# Side-chain replacements in a minibinder against CheD

The target was a probable chemoreceptor glutamine deamidase, CheD, from Fulvivirga.

Target sequence: MLVSAWMNTDYFLKPGELIVTKNPIHITTILGSCISVSLFDPVLKLGGMNHYMLPFWNGRDQNPFKYGNCAIKALIKRMVNNGAVHDRIIAGVYGGAFSSNSVFKIGHQNAMIAQEVLHEQGIKIHEQNVGGRYGRKIRFSVSTNEVIINYLN

The site comprised strand residues around F12–P15 and I30, loops at G32–C34, M53–D61, A97–K105 and R133–G135, and nearby residues including I106, K137 and L152. The binder was a 74-residue minibinder with two helices joined by a loop.

Starting binder: RRRRRRRRRRLDDLEDERDHAEDELRMYEQTIRELLEEANSDRSRYKKPVSYSDVYEDFRPDIRDLRRIIRRNR

This is the structural model for those sequences.
Amino acid sequence: MLVSAWMNTDYFLKPGELIVTKNPIHITTILGSCISVSLFDPVLKLGGMNHYMLPFWNGRDQNPFKYGNCAIKALIKRMVNNGAVHDRIIAGVYGGAFSSNSVFKIGHQNAMIAQEVLHEQGIKIHEQNVGGRYGRKIRFSVSTNEVIINYLN
Amino acid sequence: RRRRRRRRRRLDDLEDERDHAEDELRMYEQTIRELLEEANSDRSRYKKPVSYSDVYEDFRPDIRDLRRIIRRNR
């Protein structure tokens, strides 16, 4: 059946990418120190996800979506441009692992920028699974807003 | 028979996962190099010299996990 082909489709989301779709696909990504933010409009069943590597854009990189302060705002804008109603959007935040030997604490900073930007934008975080020392493989259902988290230990 | 077709599909999925992990690993390697250059630049507030190992530690979880995926899907 054509519908089952969509249900079986996994989109592998790479660092610096973001996607917004109504298609009932699953988005899979691997997160160590990086963060993925999920956004969902439960009325439209419209979902989106990004994957950023660093908290702040340096003003020079050609892909600002590798950076949390840019990537989260861009994801929100793309949700709204695709018909999402801002007040209905709910977020999930995943990733941000770092070790005690971490010099720059990039995982910690990535988690903090997600909380700061989502708060500034007035978007409720309904689920947060951040920090610790283990990476994650996550699978996000765009149509249901369900996230399956497998630690990579 | 249908089990063989599903097995071939599964092998293709493993190859895709490995290819994605290899691409991601290259992205981390480039990001480490760029951060190392920036950290040792005149714009940086960090104590110099910053070593490759210093930057690597922040991305060690990412790289370790990707390398494990690549090895398992070989």

All structures and changes in binding were computed predictions, with nothing measured in the lab. Each round made replacements in the reference, the best binder so far.

## 1. E24Y + M27D + D58E

In helix 1, E24 touched target F12 and P15, and M27 touched P15. In helix 2, D58 hydrogen-bonded to target S102 and the V103–I106 backbone. The calculation was indifferent to the change, and the starting reference stayed. The pose shifted, with Y24 adding target I30 and H51, and D27 adding M53. E58 kept the hydrogen bonds, suggesting that either carboxylate suited this backbone.

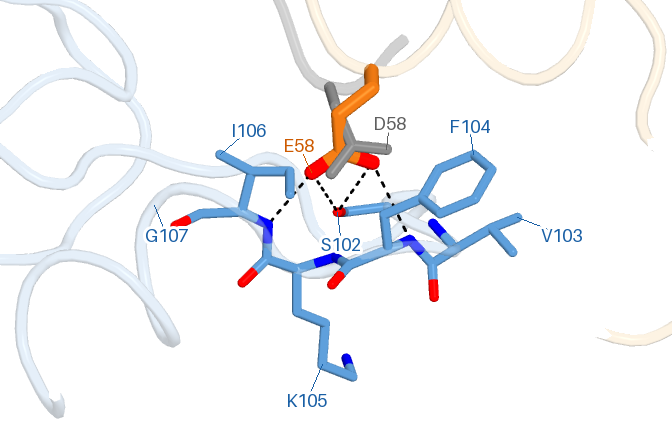
D58E beside target S102–G107, with the old side chain gray, the new one orange and target residues blue. These views use one predicted model apiece and draw its polar contacts as dashes; the discussion ignores those that don't recur across predictions.

## 2. M27F + F59L + L66E

M27 rested on target P15 and F59 on I106, while binder L66 had no stable partner. This set was strongly disfavored by the calculation. No reliable complex emerged, leaving the cause unresolved.

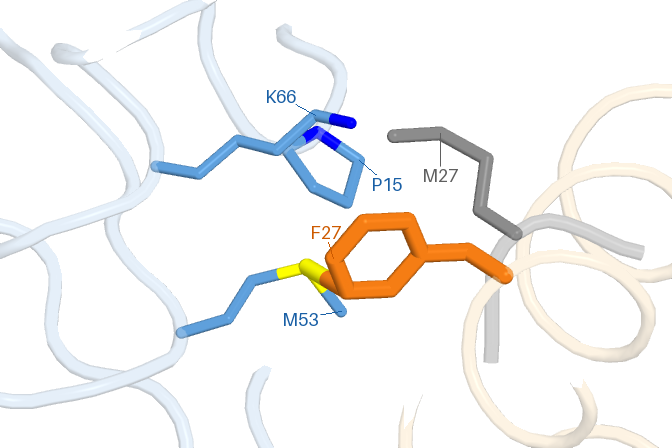
M27F with target P15, M53 and K66.

## 3. D54E + D58Q

Binder D54 lay against target V103, near the hydrogen bonds of D58. The calculation strongly disfavored the pair and could not place the binder with confidence. Neutral glutamine may have held the target's backbone NH groups less well than a carboxylate.

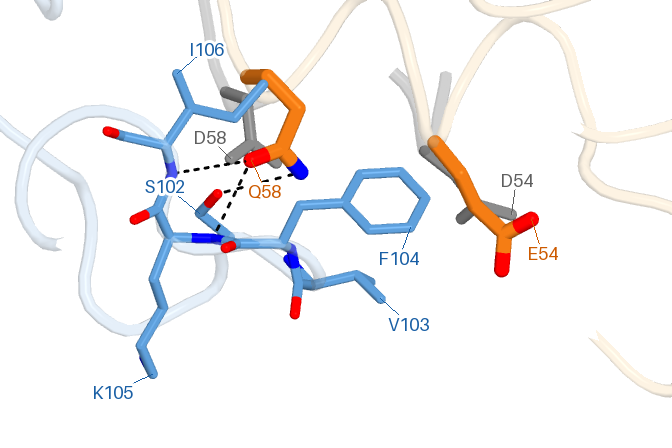
D58Q and D54E beside target S102–I106.

## 4. D54E + D65N

D54 touched target V103, and D65, further along helix 2, touched L152. The variant was disfavored. Both contacts persisted and did not explain the decline. Since D54E retained a pose here, D58Q became the likelier culprit in round 3.

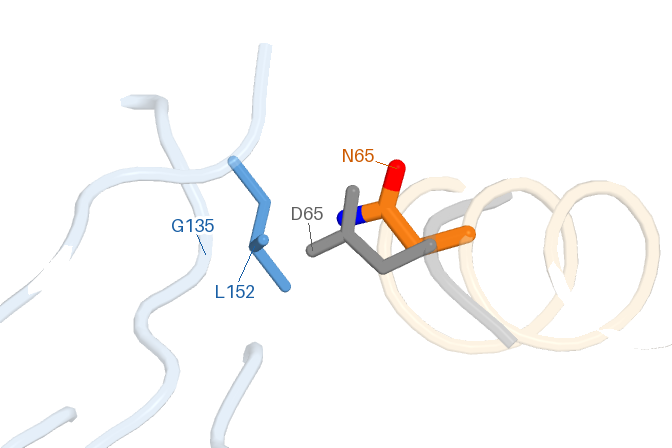
D65N with target G135 and L152.

## 5. D54S + D58Y + L66N

D54 and D58 faced target S102–I106, whereas binder L66 made no lasting contact. The combination was strongly disfavored, yielding no dependable pose. Tyrosine probably could not reproduce the compact hydrogen bonding of D58, although its effect was not isolated.

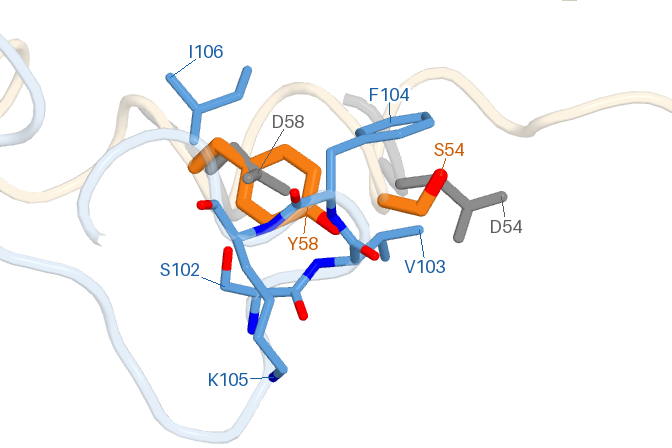
D58Y and D54S beside target S102–I106, with the variant overlaid on the earlier pose.

## 6. L35Y + R60N

L35 in helix 1 touched target L54, and the binder's R60 had no regular partner. The calculation favored this pair, which became the reference. Y35 kept target L54 and added F104 and I106, while N60 stayed uninvolved. The larger ring, bridging three hydrophobic residues, was the likely contributor.

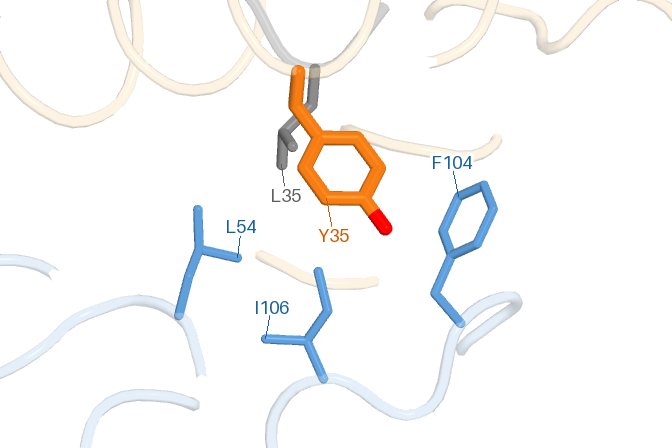
L35Y among target L54, F104 and I106.

## 7. H20F + Y35L + E57D

H20 lay on target F12, Y35 on L54, F104 and I106, and E57 on N101. The set was strongly disfavored and gave no credible complex. Leucine at 35 had supported a pose in the starting design, so H20F or E57D probably contributed.

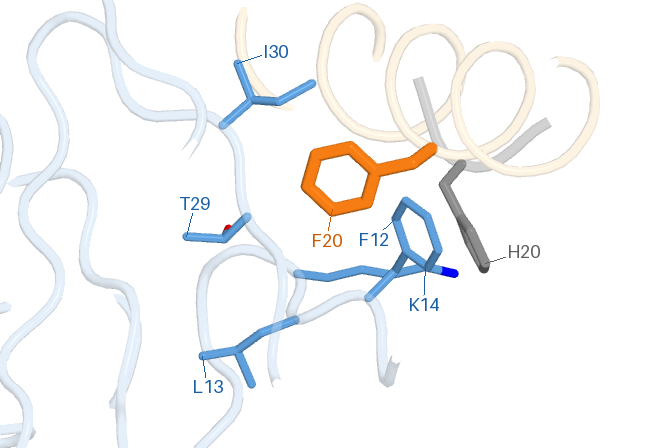
H20F near target F12–K14, T29 and I30.

## 8. Y28F + I69L

Y28 covered target C34 and M53, and I69 met I30. The calculation showed no clear preference, and the reference stood. F28 preserved both contacts, suggesting that the hydroxyl was dispensable, while L69 only grazed target I30.

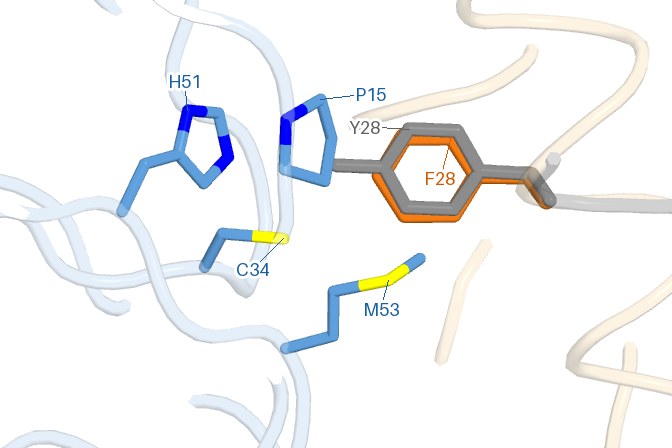
Y28F with target P15, C34, H51 and M53.

## 9. E17K + E24V + M27E

E17 formed a salt bridge with target K137, and E24 and M27 touched P15. These replacements were strongly disfavored by the calculation. V24 and E27 still met P15, with V24 also reaching F12, but K17 put a positive charge beside K137. Repulsion in place of attraction was a plausible cause.

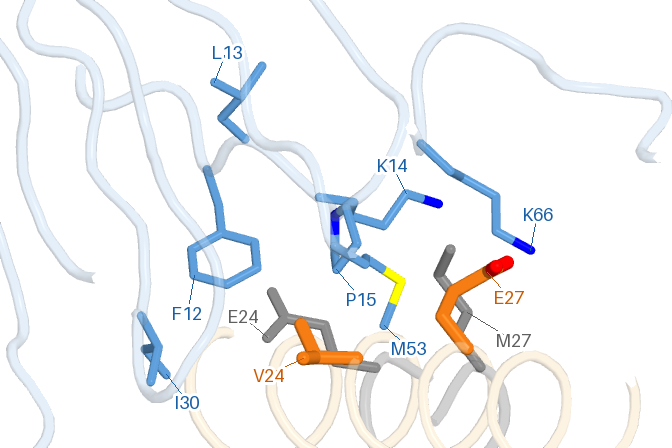
E24V and M27E near target F12–P15, I30, M53 and K66.

## 10. R64V + D65L

R64 brushed target R133, and D65 touched L152. The result was about level with the reference, which was retained. V64 had no stable partner, while L65 spread across target I30, G135, R136 and L152. Broader contact brought no predicted gain, perhaps because other changes offset it.

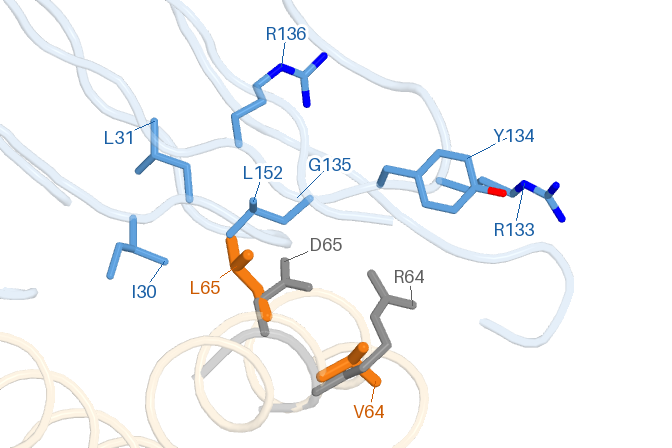
D65L and R64V near target I30, L31, R133–R136 and L152.

## 11. D13I + R43F + Y46F

D13 made no steady contact. In the binder's loop, R43 lay against the like-charged target R60, and Y46 against F104. The calculation neither favored nor disfavored the set, so it was dropped. I13 and F43 had no consistent partners. F46 kept target F104, suggesting that the ring sufficed.

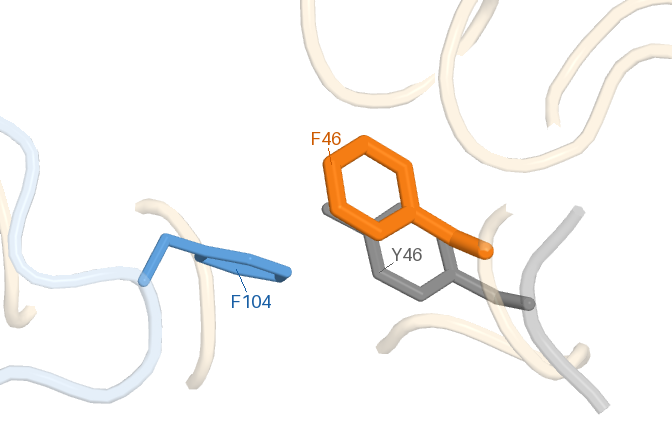
Y46F against target F104.

## 12. E34Q + Y46F + D62E

E34 formed a salt bridge with target K66 near the acidic D61, Y46 touched F104, and D62 hydrogen-bonded to G32 and S33. The variant was disfavored. Q34 lost the bridge, F46 kept its contact, and E62 moved its backbone bonds to target S33 and C34. Given the tolerance of Y46F in round 11, the lost bridge or longer acid was more likely responsible.

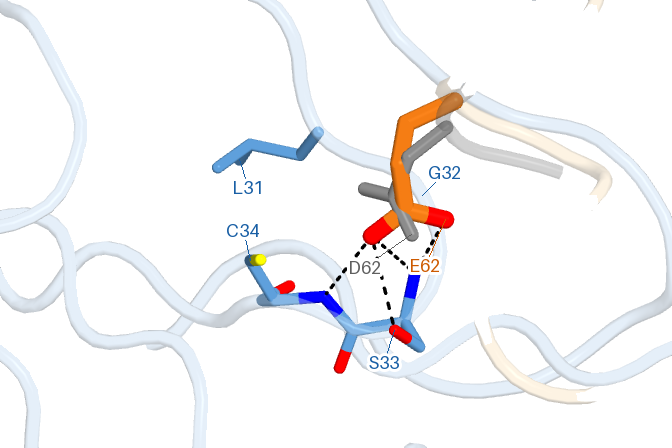
D62E beside target L31–C34.

## 13. E17D + Y35K + I69V

E17 paired with target K137, Y35 spanned L54, F104 and I106, and I69 touched I30. The calculation strongly disfavored the combination. D17 scarcely reached K137, K35 and V69 lost their partners, and the bridge from binder E38 to target R60 disappeared. Shorter side chains and a charge facing the hydrophobic patch probably compounded each other.

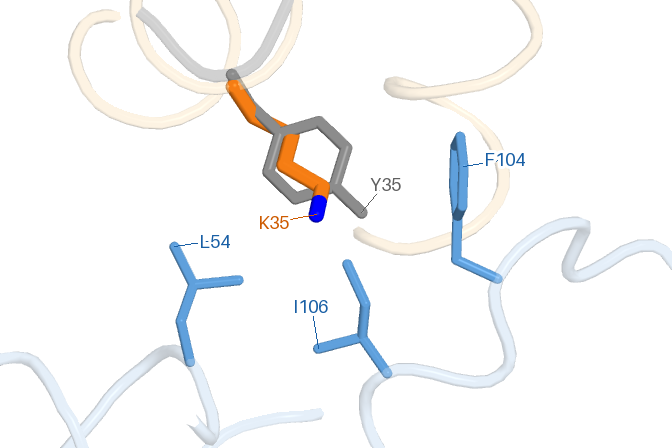
Y35K with target L54, F104 and I106.

## 14. E24K + E38D + D62E

E24 touched target P15, E38 formed a salt bridge with R60, and D62 bonded to G32 and S33. This set was strongly disfavored, and its placement was uncertain. D62E had allowed a pose in round 12, so the charge reversal at 24 or shorter acid at 38 may have added to the damage.

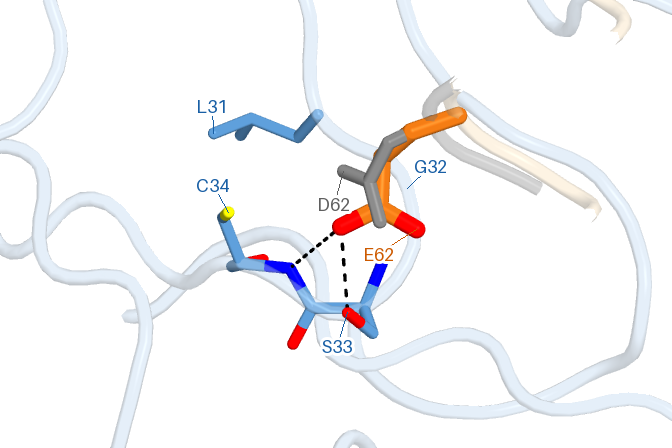
D62E at the target's L31–C34 segment.

## 15. Y35D + R43Q + D65L

Y35 covered target L54, F104 and I106, R43 lay against R60, and D65 met L152. The variant was strongly disfavored by the calculation, without a trustworthy pose. D65L and another replacement of R43 had been tolerated, which pointed to the aspartate facing a hydrophobic surface.

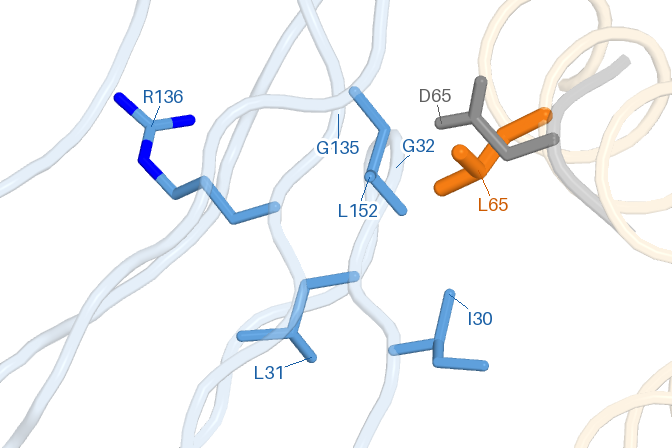
D65L near target I30–G32, G135, R136 and L152.

## 16. R8K + S41R + P61I

R8 and S41 in helix 1 had no stable partners, and P61 in helix 2 touched target G32. The calculation favored the set, and it became the reference. K8 remained uninvolved, R41 lay against target R60 despite their like charges, and I61 reached A97, F98 and R133. Added hydrophobic packing and removal of a helix-straining proline offered a likely, though unisolated, explanation.

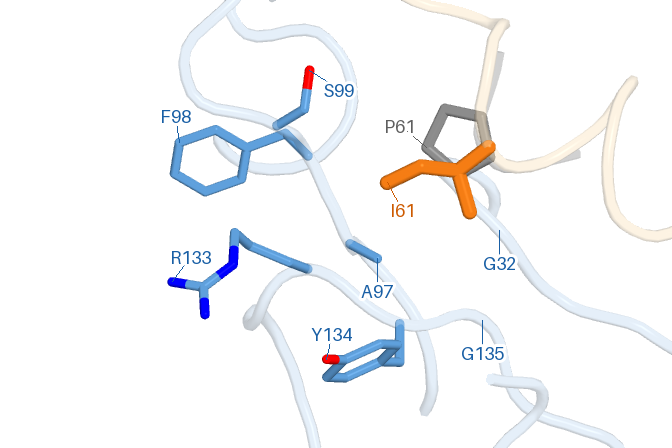
P61I among target G32, A97–S99 and R133–G135.

## 17. F59L + R68I

F59 rested on target I106, and R68 skimmed L152 and N153. The pair was disfavored. L59 still touched I106, while I68 lost contact. The smaller leucine may have filled the interface less well, consistent with round 2.

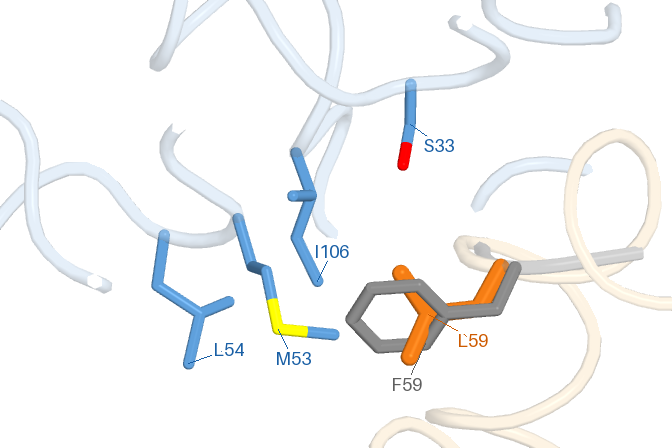
F59L with target S33, M53, L54 and I106.

## 18. H20D + A21S

H20 lay on target F12, and A21 had no lasting partner. The calculation strongly disfavored the pair. D20 kept F12 and gained a salt bridge with target K14, while S21 just reached I30. These contacts did not explain the decline, though both new residues tend to form helices less readily.

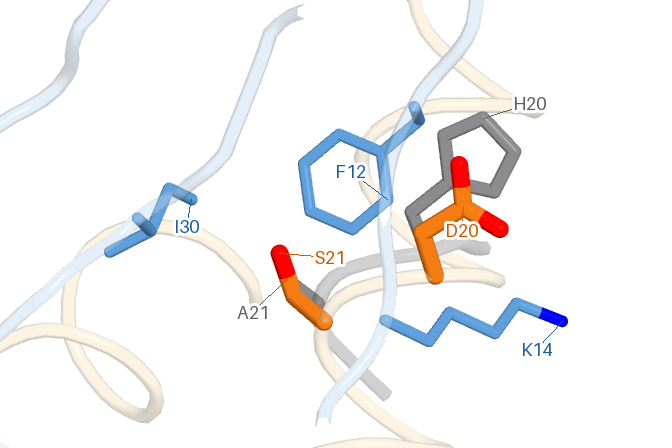
H20D and A21S near target F12, K14 and I30.

## The resulting design

The best design came from round 16 and carried R8K + L35Y + S41R + R60N + P61I. The calculation strongly favored it over the start and modelled its interface confidently.

Final binder: RRRRRRRKRRLDDLEDERDHAEDELRMYEQTIREYLEEANRDRSRYKKPVSYSDVYEDFNIDIRDLRRIIRRNR

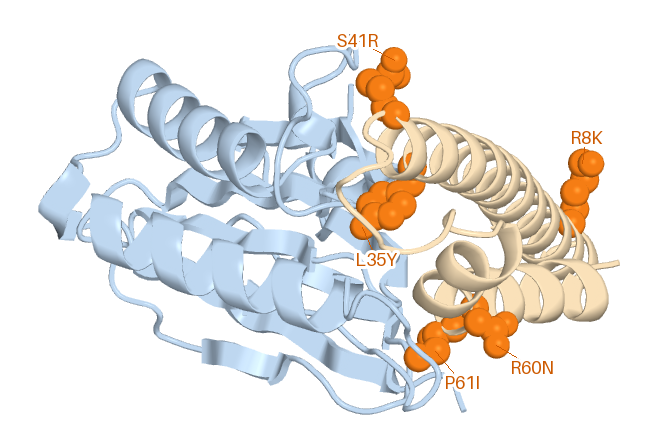
The final complex, with the target pale blue, the binder pale orange and side chains differing from the start as orange spheres.

## What the predictions favored

Although no replacement was tested alone, the predictions favored tyrosine at binder position 35, across target L54, F104 and I106, and isoleucine at 61, against A97 and F98. They supported a carboxylate at 58 for the target's V103–I106 backbone and aspartate at 62 for G32 and S33. Glutamates at 17, 34 and 38 paired with target K137, K66 and R60. Either tyrosine or phenylalanine served at 28 and 46, while H20 and F59 appeared best retained.

The changes to avoid, judging from disfavored combinations, were a charge at 35, loss of the acid at 58, lengthening at 62, and shortening, neutralizing or reversing the salt-bridging glutamates. Extra contacts did not by themselves ensure better predicted binding.